Interviewer: The target is the ISDra2 transposase TnpA from Deinococcus radiodurans: MTYVILPLEMKKGRGYVYQLEYHLIWCVKYRHQVLVGEVADGLKDILRDIAAQNGLEVITMEVMPDHVHLLLSATPQQAIPDFVKALKGASARRMFVAYPQLKEKLWGGNLWNPSYCILTVSENTRAQIQKYIESQHDKE

The site is an exposed strand with its neighboring sheet and loops, and the starting design is a 91-residue minibinder: EPPFAFFLVRMQLDDDDGSTEGDVTVEIDINGVTGRARIRIEQGGRVQVFDAPPTAEAIRRVIFAALPDLPQEHKDLVEVLLAFLASSMAQ

Co-folded model of the target and the binder:
Amino acid sequence: MTYVILPLEMKKGRGYVYQLEYHLIWCVKYRHQVLVGEVADGLKDILRDIAAQNGLEVITMEVMPDHVHLLLSATPQQAIPDFVKALKGASARRMFVAYPQLKEKLWGGNLWNPSYCILTVSENTRAQIQKYIESQHDKE
Amino acid sequence: EPPFAFFLVRMQLDDDDGSTEGDVTVEIDINGVTGRARIRIEQGGRVQVFDAPPTAEAIRRVIFAALPDLPQEHKDLVEVLLAFLASSMAQ
Repeated sequence: MTYVILPLEMKKGRGYVYQLEYHLIWCVKYRHQVLVGEVADGLKDILRDIAAQNGLEVITMEVMPDHVHLLLSATPQQAIPDFVKALKGASARRMFVAYPQLKEKLWGGNLWNPSYCILTVSENTRAQIQKYIESQHDKE
Repeated sequence: EPPFAFFLVRMQLDDDDGSTEGDVTVEIDINGVTGRARIRIEQGGRVQVFDAPPTAEAIRRVIFAALPDLPQEHKDLVEVLLAFLASSMAQ
């Protein structure tokens, strides 16, 4: 008996998928350290607005100088690639408008690395993820 | 000291231009009860599956050995994930 038989059991048709929580991670193009000060604060506001517009609940968000950690709650009807594209695409456009100085290091017009990472989150892992995210500031 | 939780990780390593030629999907199934990590790498319709110890270093070794020509942009995200896993699994 292996624990990998049903590691991602989405109970389709059951009326229970209340805890679809995701840890979404993506980074700045070339890992430039541009998400600092008012740029980081602006990004947080922009991402909260985009999440609200897309019916996503932001549980925790940390903006690091070169990457973003976003802990989200979504519904079963929301496809991961769709909300990732919305979050990254719309934020990039709004960030370049709000902070044109970003183009000095990102003159190709891409704020974000095109890749992303997503982890499924249970109640058991939420605290570990939040602890890690919070500890990144202590090491800076 | 509680065991680390079960992790199901998916990295979607994509290109800027919408080309699928360089796209890579890495799925990592980390089981804290069995003490094993299963790593599934899909590129161009080819699938490779590996078993490894559940450590960031072992997972790093598997990914980079299986994908020796990975562009720096893909490596950038892999390194961000590995830093998170190292912190989360270091107990």

Designer: The binder's first strand pairs with the target strand through backbone hydrogen bonds, while its second helix covers the sheet. All structures and outcomes here are computed, not measured.

Interviewer: Binder F7 touches target T125, E73 forms a salt bridge with target K29, and L81 meets target C117. What is the net effect of F7Y, E73D and L81A?

Designer: A slight predicted gain, making this the parent sequence. Y7 meets target L119, while D73 keeps the bridge and A81 still reaches target C117. Shorter side chains may seat the helix better, but no substitution is isolated.

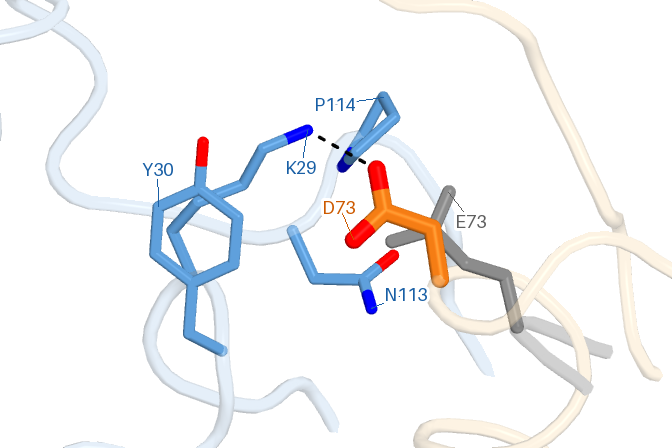
E73D near target K29, Y30, N113 and P114, with the old side chain gray, the new orange and target residues blue. The close-ups each come from a single predicted structure, whose polar contacts are dashed; the text goes by what most predictions agree on, which may be fewer bonds.

Interviewer: Classify F4P, D15R and F84Y. F4 and D15 graze target T125 and P114 respectively; F84 lies against target H23, I25, H69 and L119.

Designer: Predicted binding is essentially unchanged, so the parent stays. Y84 adds a hydrogen bond to target H23, but the retained ring packing probably matters more.

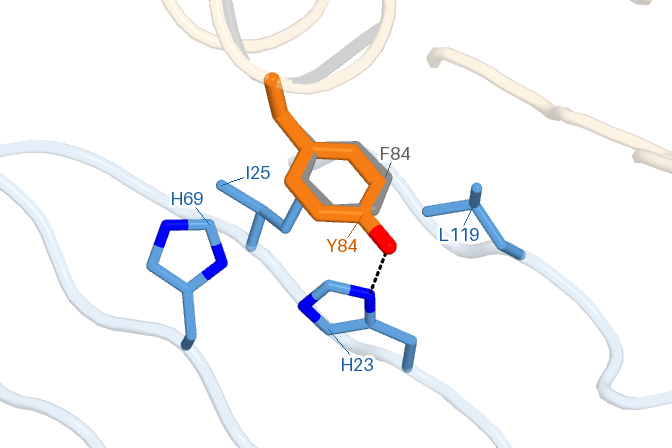
F84Y beside target H23, I25, H69 and L119.

Interviewer: Could F4H, A5T, V9W and V80T weaken the interaction? F4 and A5 skim target T125, V9 touches target L119, and V80 contacts target C27, R31 and H67.

Designer: Yes, weakening is predicted. T80 retains only target H67, W9 spans target C117 and L119, and binder F84 loses target L119. Crowding by tryptophan and threonine's polarity may both contribute.

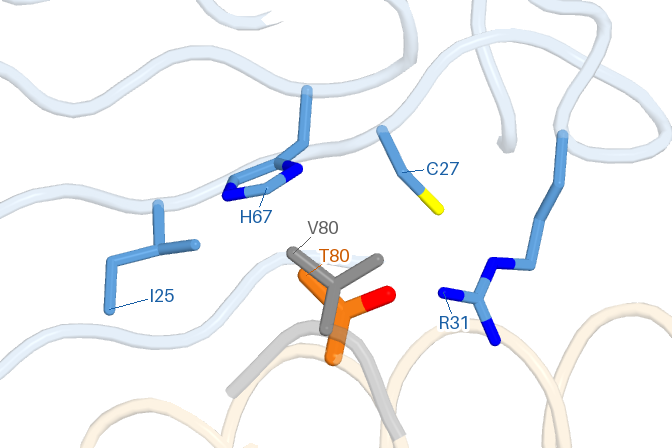
V80T beside target I25, C27, R31 and H67.

Interviewer: Is the F4P, V9I, R10P mutant worth synthesizing for tighter binding? Alongside those F4 and V9 contacts, R10 pairs with the backbone of target I118.

Designer: No, it is expected to bind worse. The binder shifts, P10 meets target Y116, and binder Q12 loses its pairing there. Proline lacks a backbone amide hydrogen, which probably disrupts the strand.

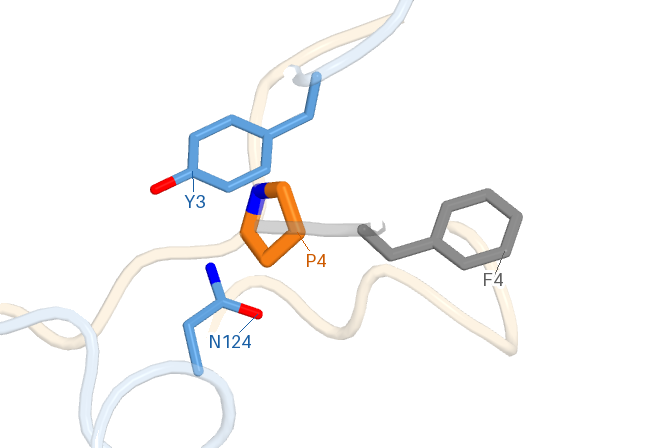
F4P near target Y3 and N124, with the old binder laid onto the new pose.

Interviewer: L8 pairs with target T120, and V80 sits against the sheet. What is the net effect of F4P, L8N and V80P?

Designer: A large predicted loss. N8 loses the pairing, and P80 no longer reaches target C27. Asparagine is a poor strand former and proline distorts helices, so either could be responsible.

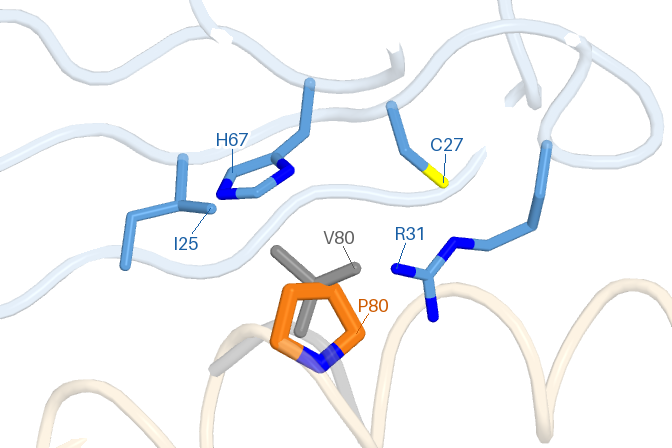
V80P beside target I25, C27, R31 and H67.

Interviewer: How would you classify F6L, D73H and D76W? F6 touches target T125, D73 engages target K29 and N113, and D76 touches target R31.

Designer: Sharply decreased predicted binding, with no reliable placement of the binder. Removing two acids beside a positively charged target loop is a plausible cause.

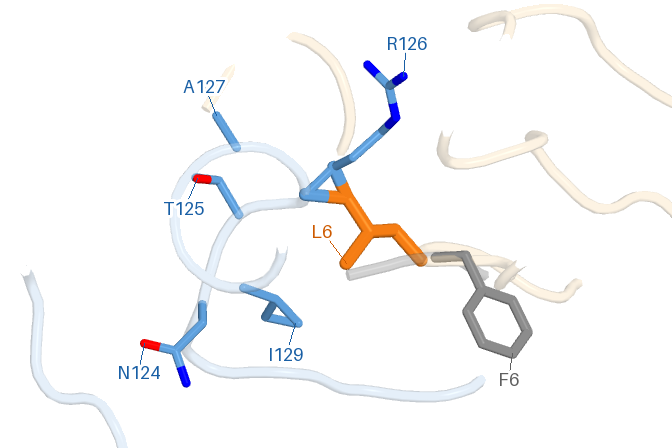
F6L near target N124, T125 and R126, with the old binder laid onto the new pose.

Interviewer: Could D16H, V33Q and F84Q weaken binding? D16 bridges to target K29, V33 has no lasting contact, and F84 covers the patch around target I25.

Designer: Yes, greatly, by prediction. H16 hydrogen-bonds to target K29, and Q84 to target H69 while losing target L119. These bonds probably cannot replace a salt bridge and an aromatic ring.

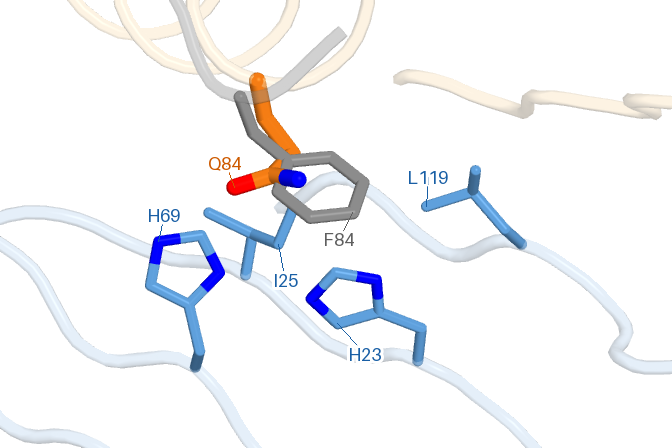
F84Q beside target H23, I25, H69 and L119.

Interviewer: Is A5Q, V9M, V80Q worth making? A5 skims target T125, V9 meets target L119, and V80 nestles by target C27.

Designer: Probably not; predicted binding is slightly worse. Q80 hydrogen-bonds to target R31 and H67. M9 reaches target C117 while binder M11 loses it, suggesting competition for space.

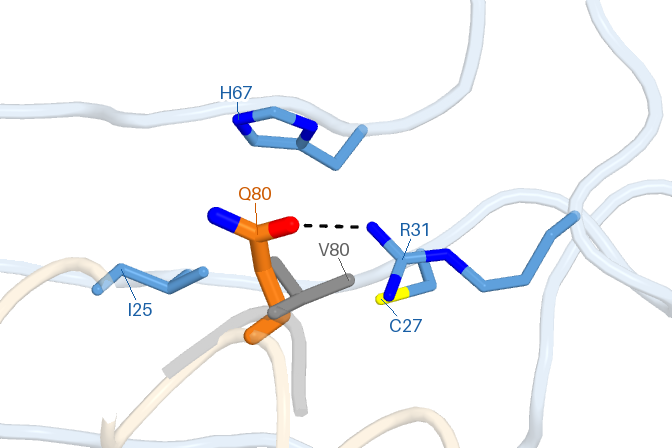
V80Q beside target I25, C27, R31 and H67.

Interviewer: P3 has no stable partner, L8 pairs with target T120, and D73 bridges to target K29. What do P3L, L8Y and D73E do overall?

Designer: They give a slight predicted loss. The pairing and bridge survive, but binder V80 loses target C27 and R31. The longer acid may nudge the helix in this mutant.

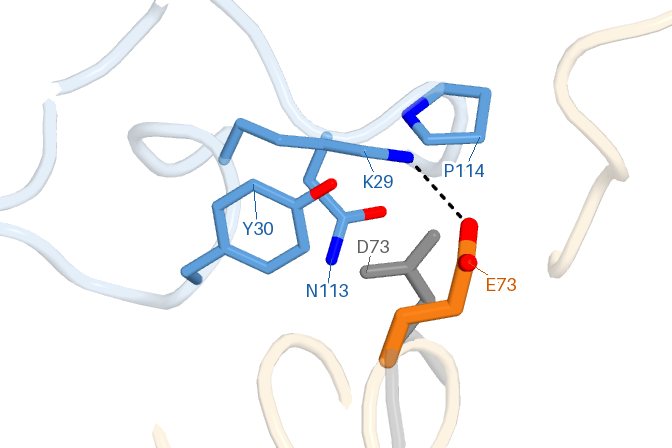
D73E near target K29, Y30, N113 and P114.

Interviewer: Classify L13Q, D14Y and L77W. L13 brushes target S115, D14 contacts target P114 and S115, and L77 rests on target S115 and Y116.

Designer: Greatly decreased predicted binding, and the binder's position becomes uncertain. Tryptophan may be too large there, though no dependable contacts confirm it.

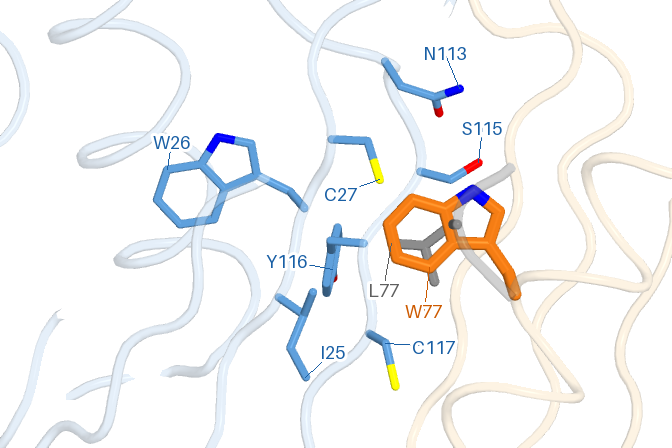
L77W near target C27, S115, Y116 and C117.

Interviewer: Could L8Y, D29N and L77F weaken it? Besides the L8 pairing and those L77 contacts, binder D29 bridges to target R126.

Designer: Yes, weaker binding is expected. N29 loses that bridge. F77 adds target C27 and C117, but binder M11 and D73 lose contacts, so the ring may displace its neighbors.

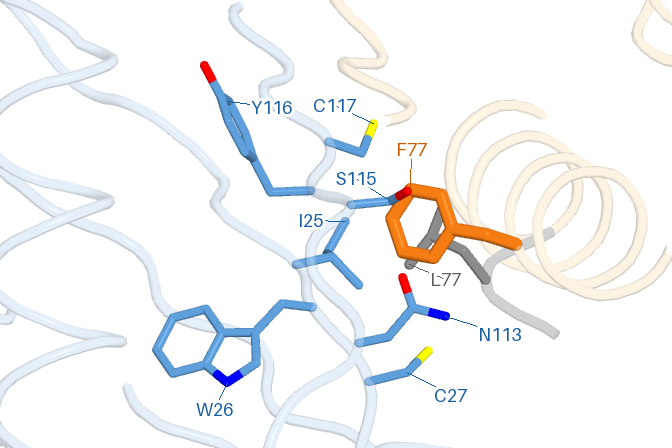
L77F near target C27, S115, Y116 and C117.

Interviewer: Is L8N, M11R, D73Y worth synthesizing? The old residues meet target T120, C117 and K29, respectively.

Designer: No, predicted binding is far worse, with no trustworthy arrangement. Burying arginine, removing the acid and destabilizing the strand could each contribute.

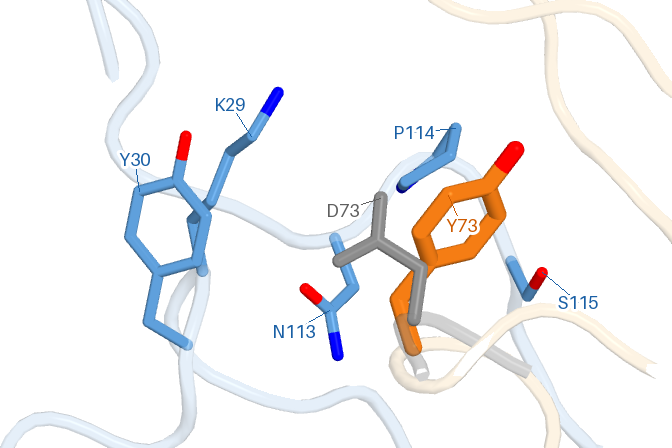
D73Y near target K29, Y30, N113, P114 and S115.

Interviewer: F4 grazes target T125, while L8 and R10 pair with target T120 and I118. What is the net effect of F4L, L8Y and R10Q?

Designer: A predicted gain, and this becomes the parent sequence. Both pairings persist, binder F6 adds another with target S122, and Y7 contacts target V121. The longer paired stretch may explain it.

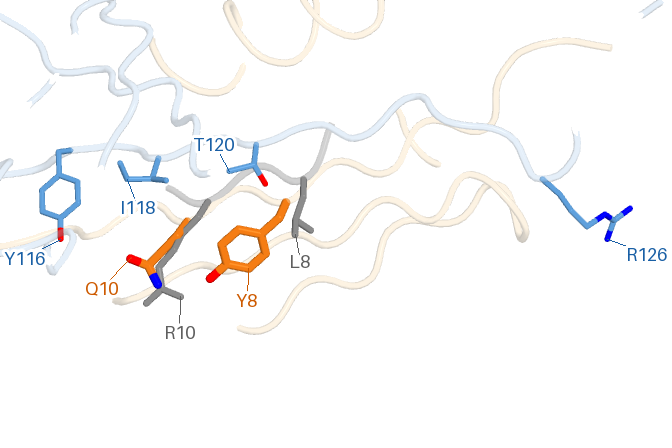
L8Y and R10Q near target Y116, I118, T120 and R126.

Interviewer: Classify L4P, Y8L, H74K and S88K. Y8 pairs with target T120; L4 only brushes target E123 and T125, H74 target S115, and S88 target L119.

Designer: Increased predicted binding, so all four enter the parent sequence. L8 keeps the pairing, K88 lies against target H23, and binder D73 adds a hydrogen bond to target N113. The helix may be better anchored at both ends.

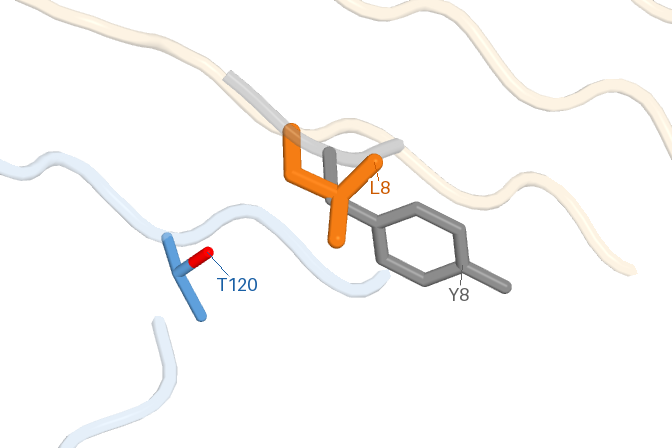
Y8L beside target T120.

Interviewer: Could F6Y, L8Y and D73E weaken that? F6 pairs with target S122 and touches target N124 and T125, L8 pairs with target T120, and D73 holds target K29 and N113.

Designer: Unlikely; predicted binding stays similar, and the parent stands. Both pairings and the salt bridge remain, suggesting either acid can serve.

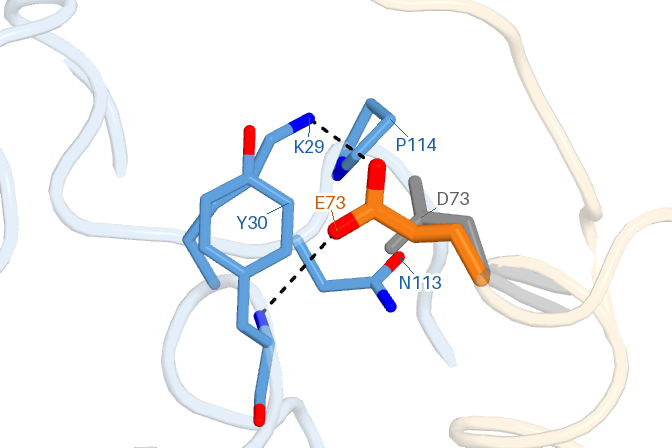
D73E near target K29, Y30, N113 and P114.

Interviewer: Is Y7F, Q12E, D14L, D15R worth making? Y7 touches target V121, Q12 pairs with target Y116, D14 holds target P114 and S115, and D15 grazes target P114.

Designer: No, it is modelled to bind worse. The strand slips by two residues: E12 pairs with target I118, and L14 with target Y116. Leucine may favor extending the strand where aspartate favored a loop.

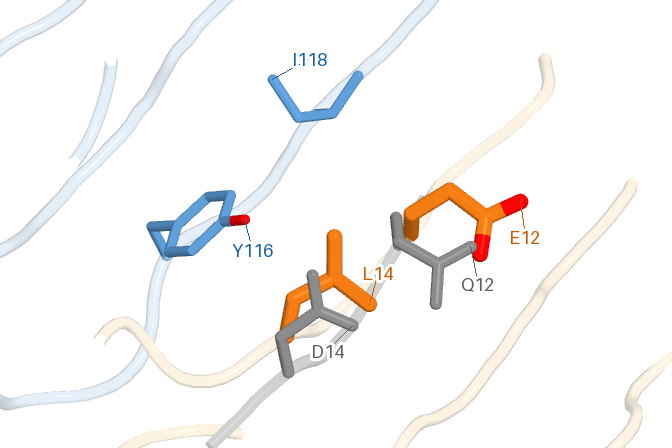
D14L and Q12E near target Y116 and I118, with the old binder laid onto the new pose.

Interviewer: F6 and Q10 pair with target S122 and I118, D15 skims target P114, and D16 bridges to target K29. What is the net effect of F6Q, Q10W, D15I and D16Y?

Designer: A large predicted loss, without a credible bound structure. Stripping the loop's negative charge near target K29 may contribute.

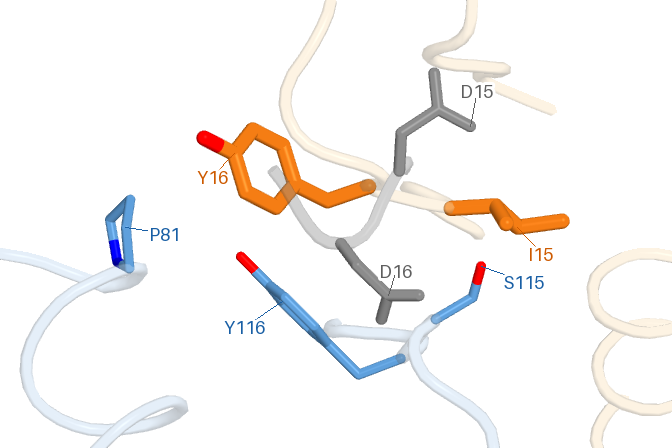
D16Y and D15I near target P81, S115 and Y116, with the old binder laid onto the new pose.

Interviewer: Which design comes out best?

Designer: The one carrying F4P, F7Y, R10Q, E73D, H74K, L81A and S88K, predicted to bind far better than the start: EPPPAFYLVQMQLDDDDGSTEGDVTVEIDINGVTGRARIRIEQGGRVQVFDAPPTAEAIRRVIFAALPDLPQDKKDLVEVALAFLASKMAQ

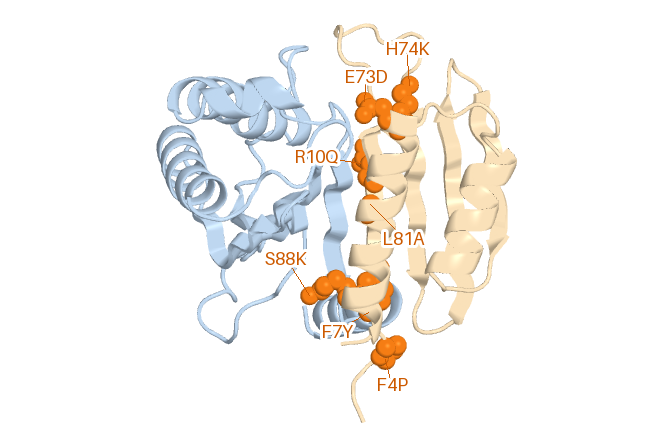
The final complex, target pale blue and binder pale orange, with side chains that differ from the start as orange spheres.

Interviewer: What does this target want from a binder?

Designer: The predictions favor a strand whose positions 6, 8, 10 and 12 pair with target S122, T120, I118 and Y116. Side chains can vary at 6, 8 and 10, while binder V9 and M11 supply hydrophobic packing. Acids suit binder 16 and 73, facing target K29, and aspartate suits 14. On the helix, they favor leucine at 77, valine at 80, an aromatic ring at 84 and possibly lysine at 88.

Because substitutions come in groups, individual roles remain inferences. Still, the predictions argue against proline within the paired strand or helix, asparagine at binder 8, extra bulk at 9 or 77, charge at 11, and removing the acids that face the target's basic loop.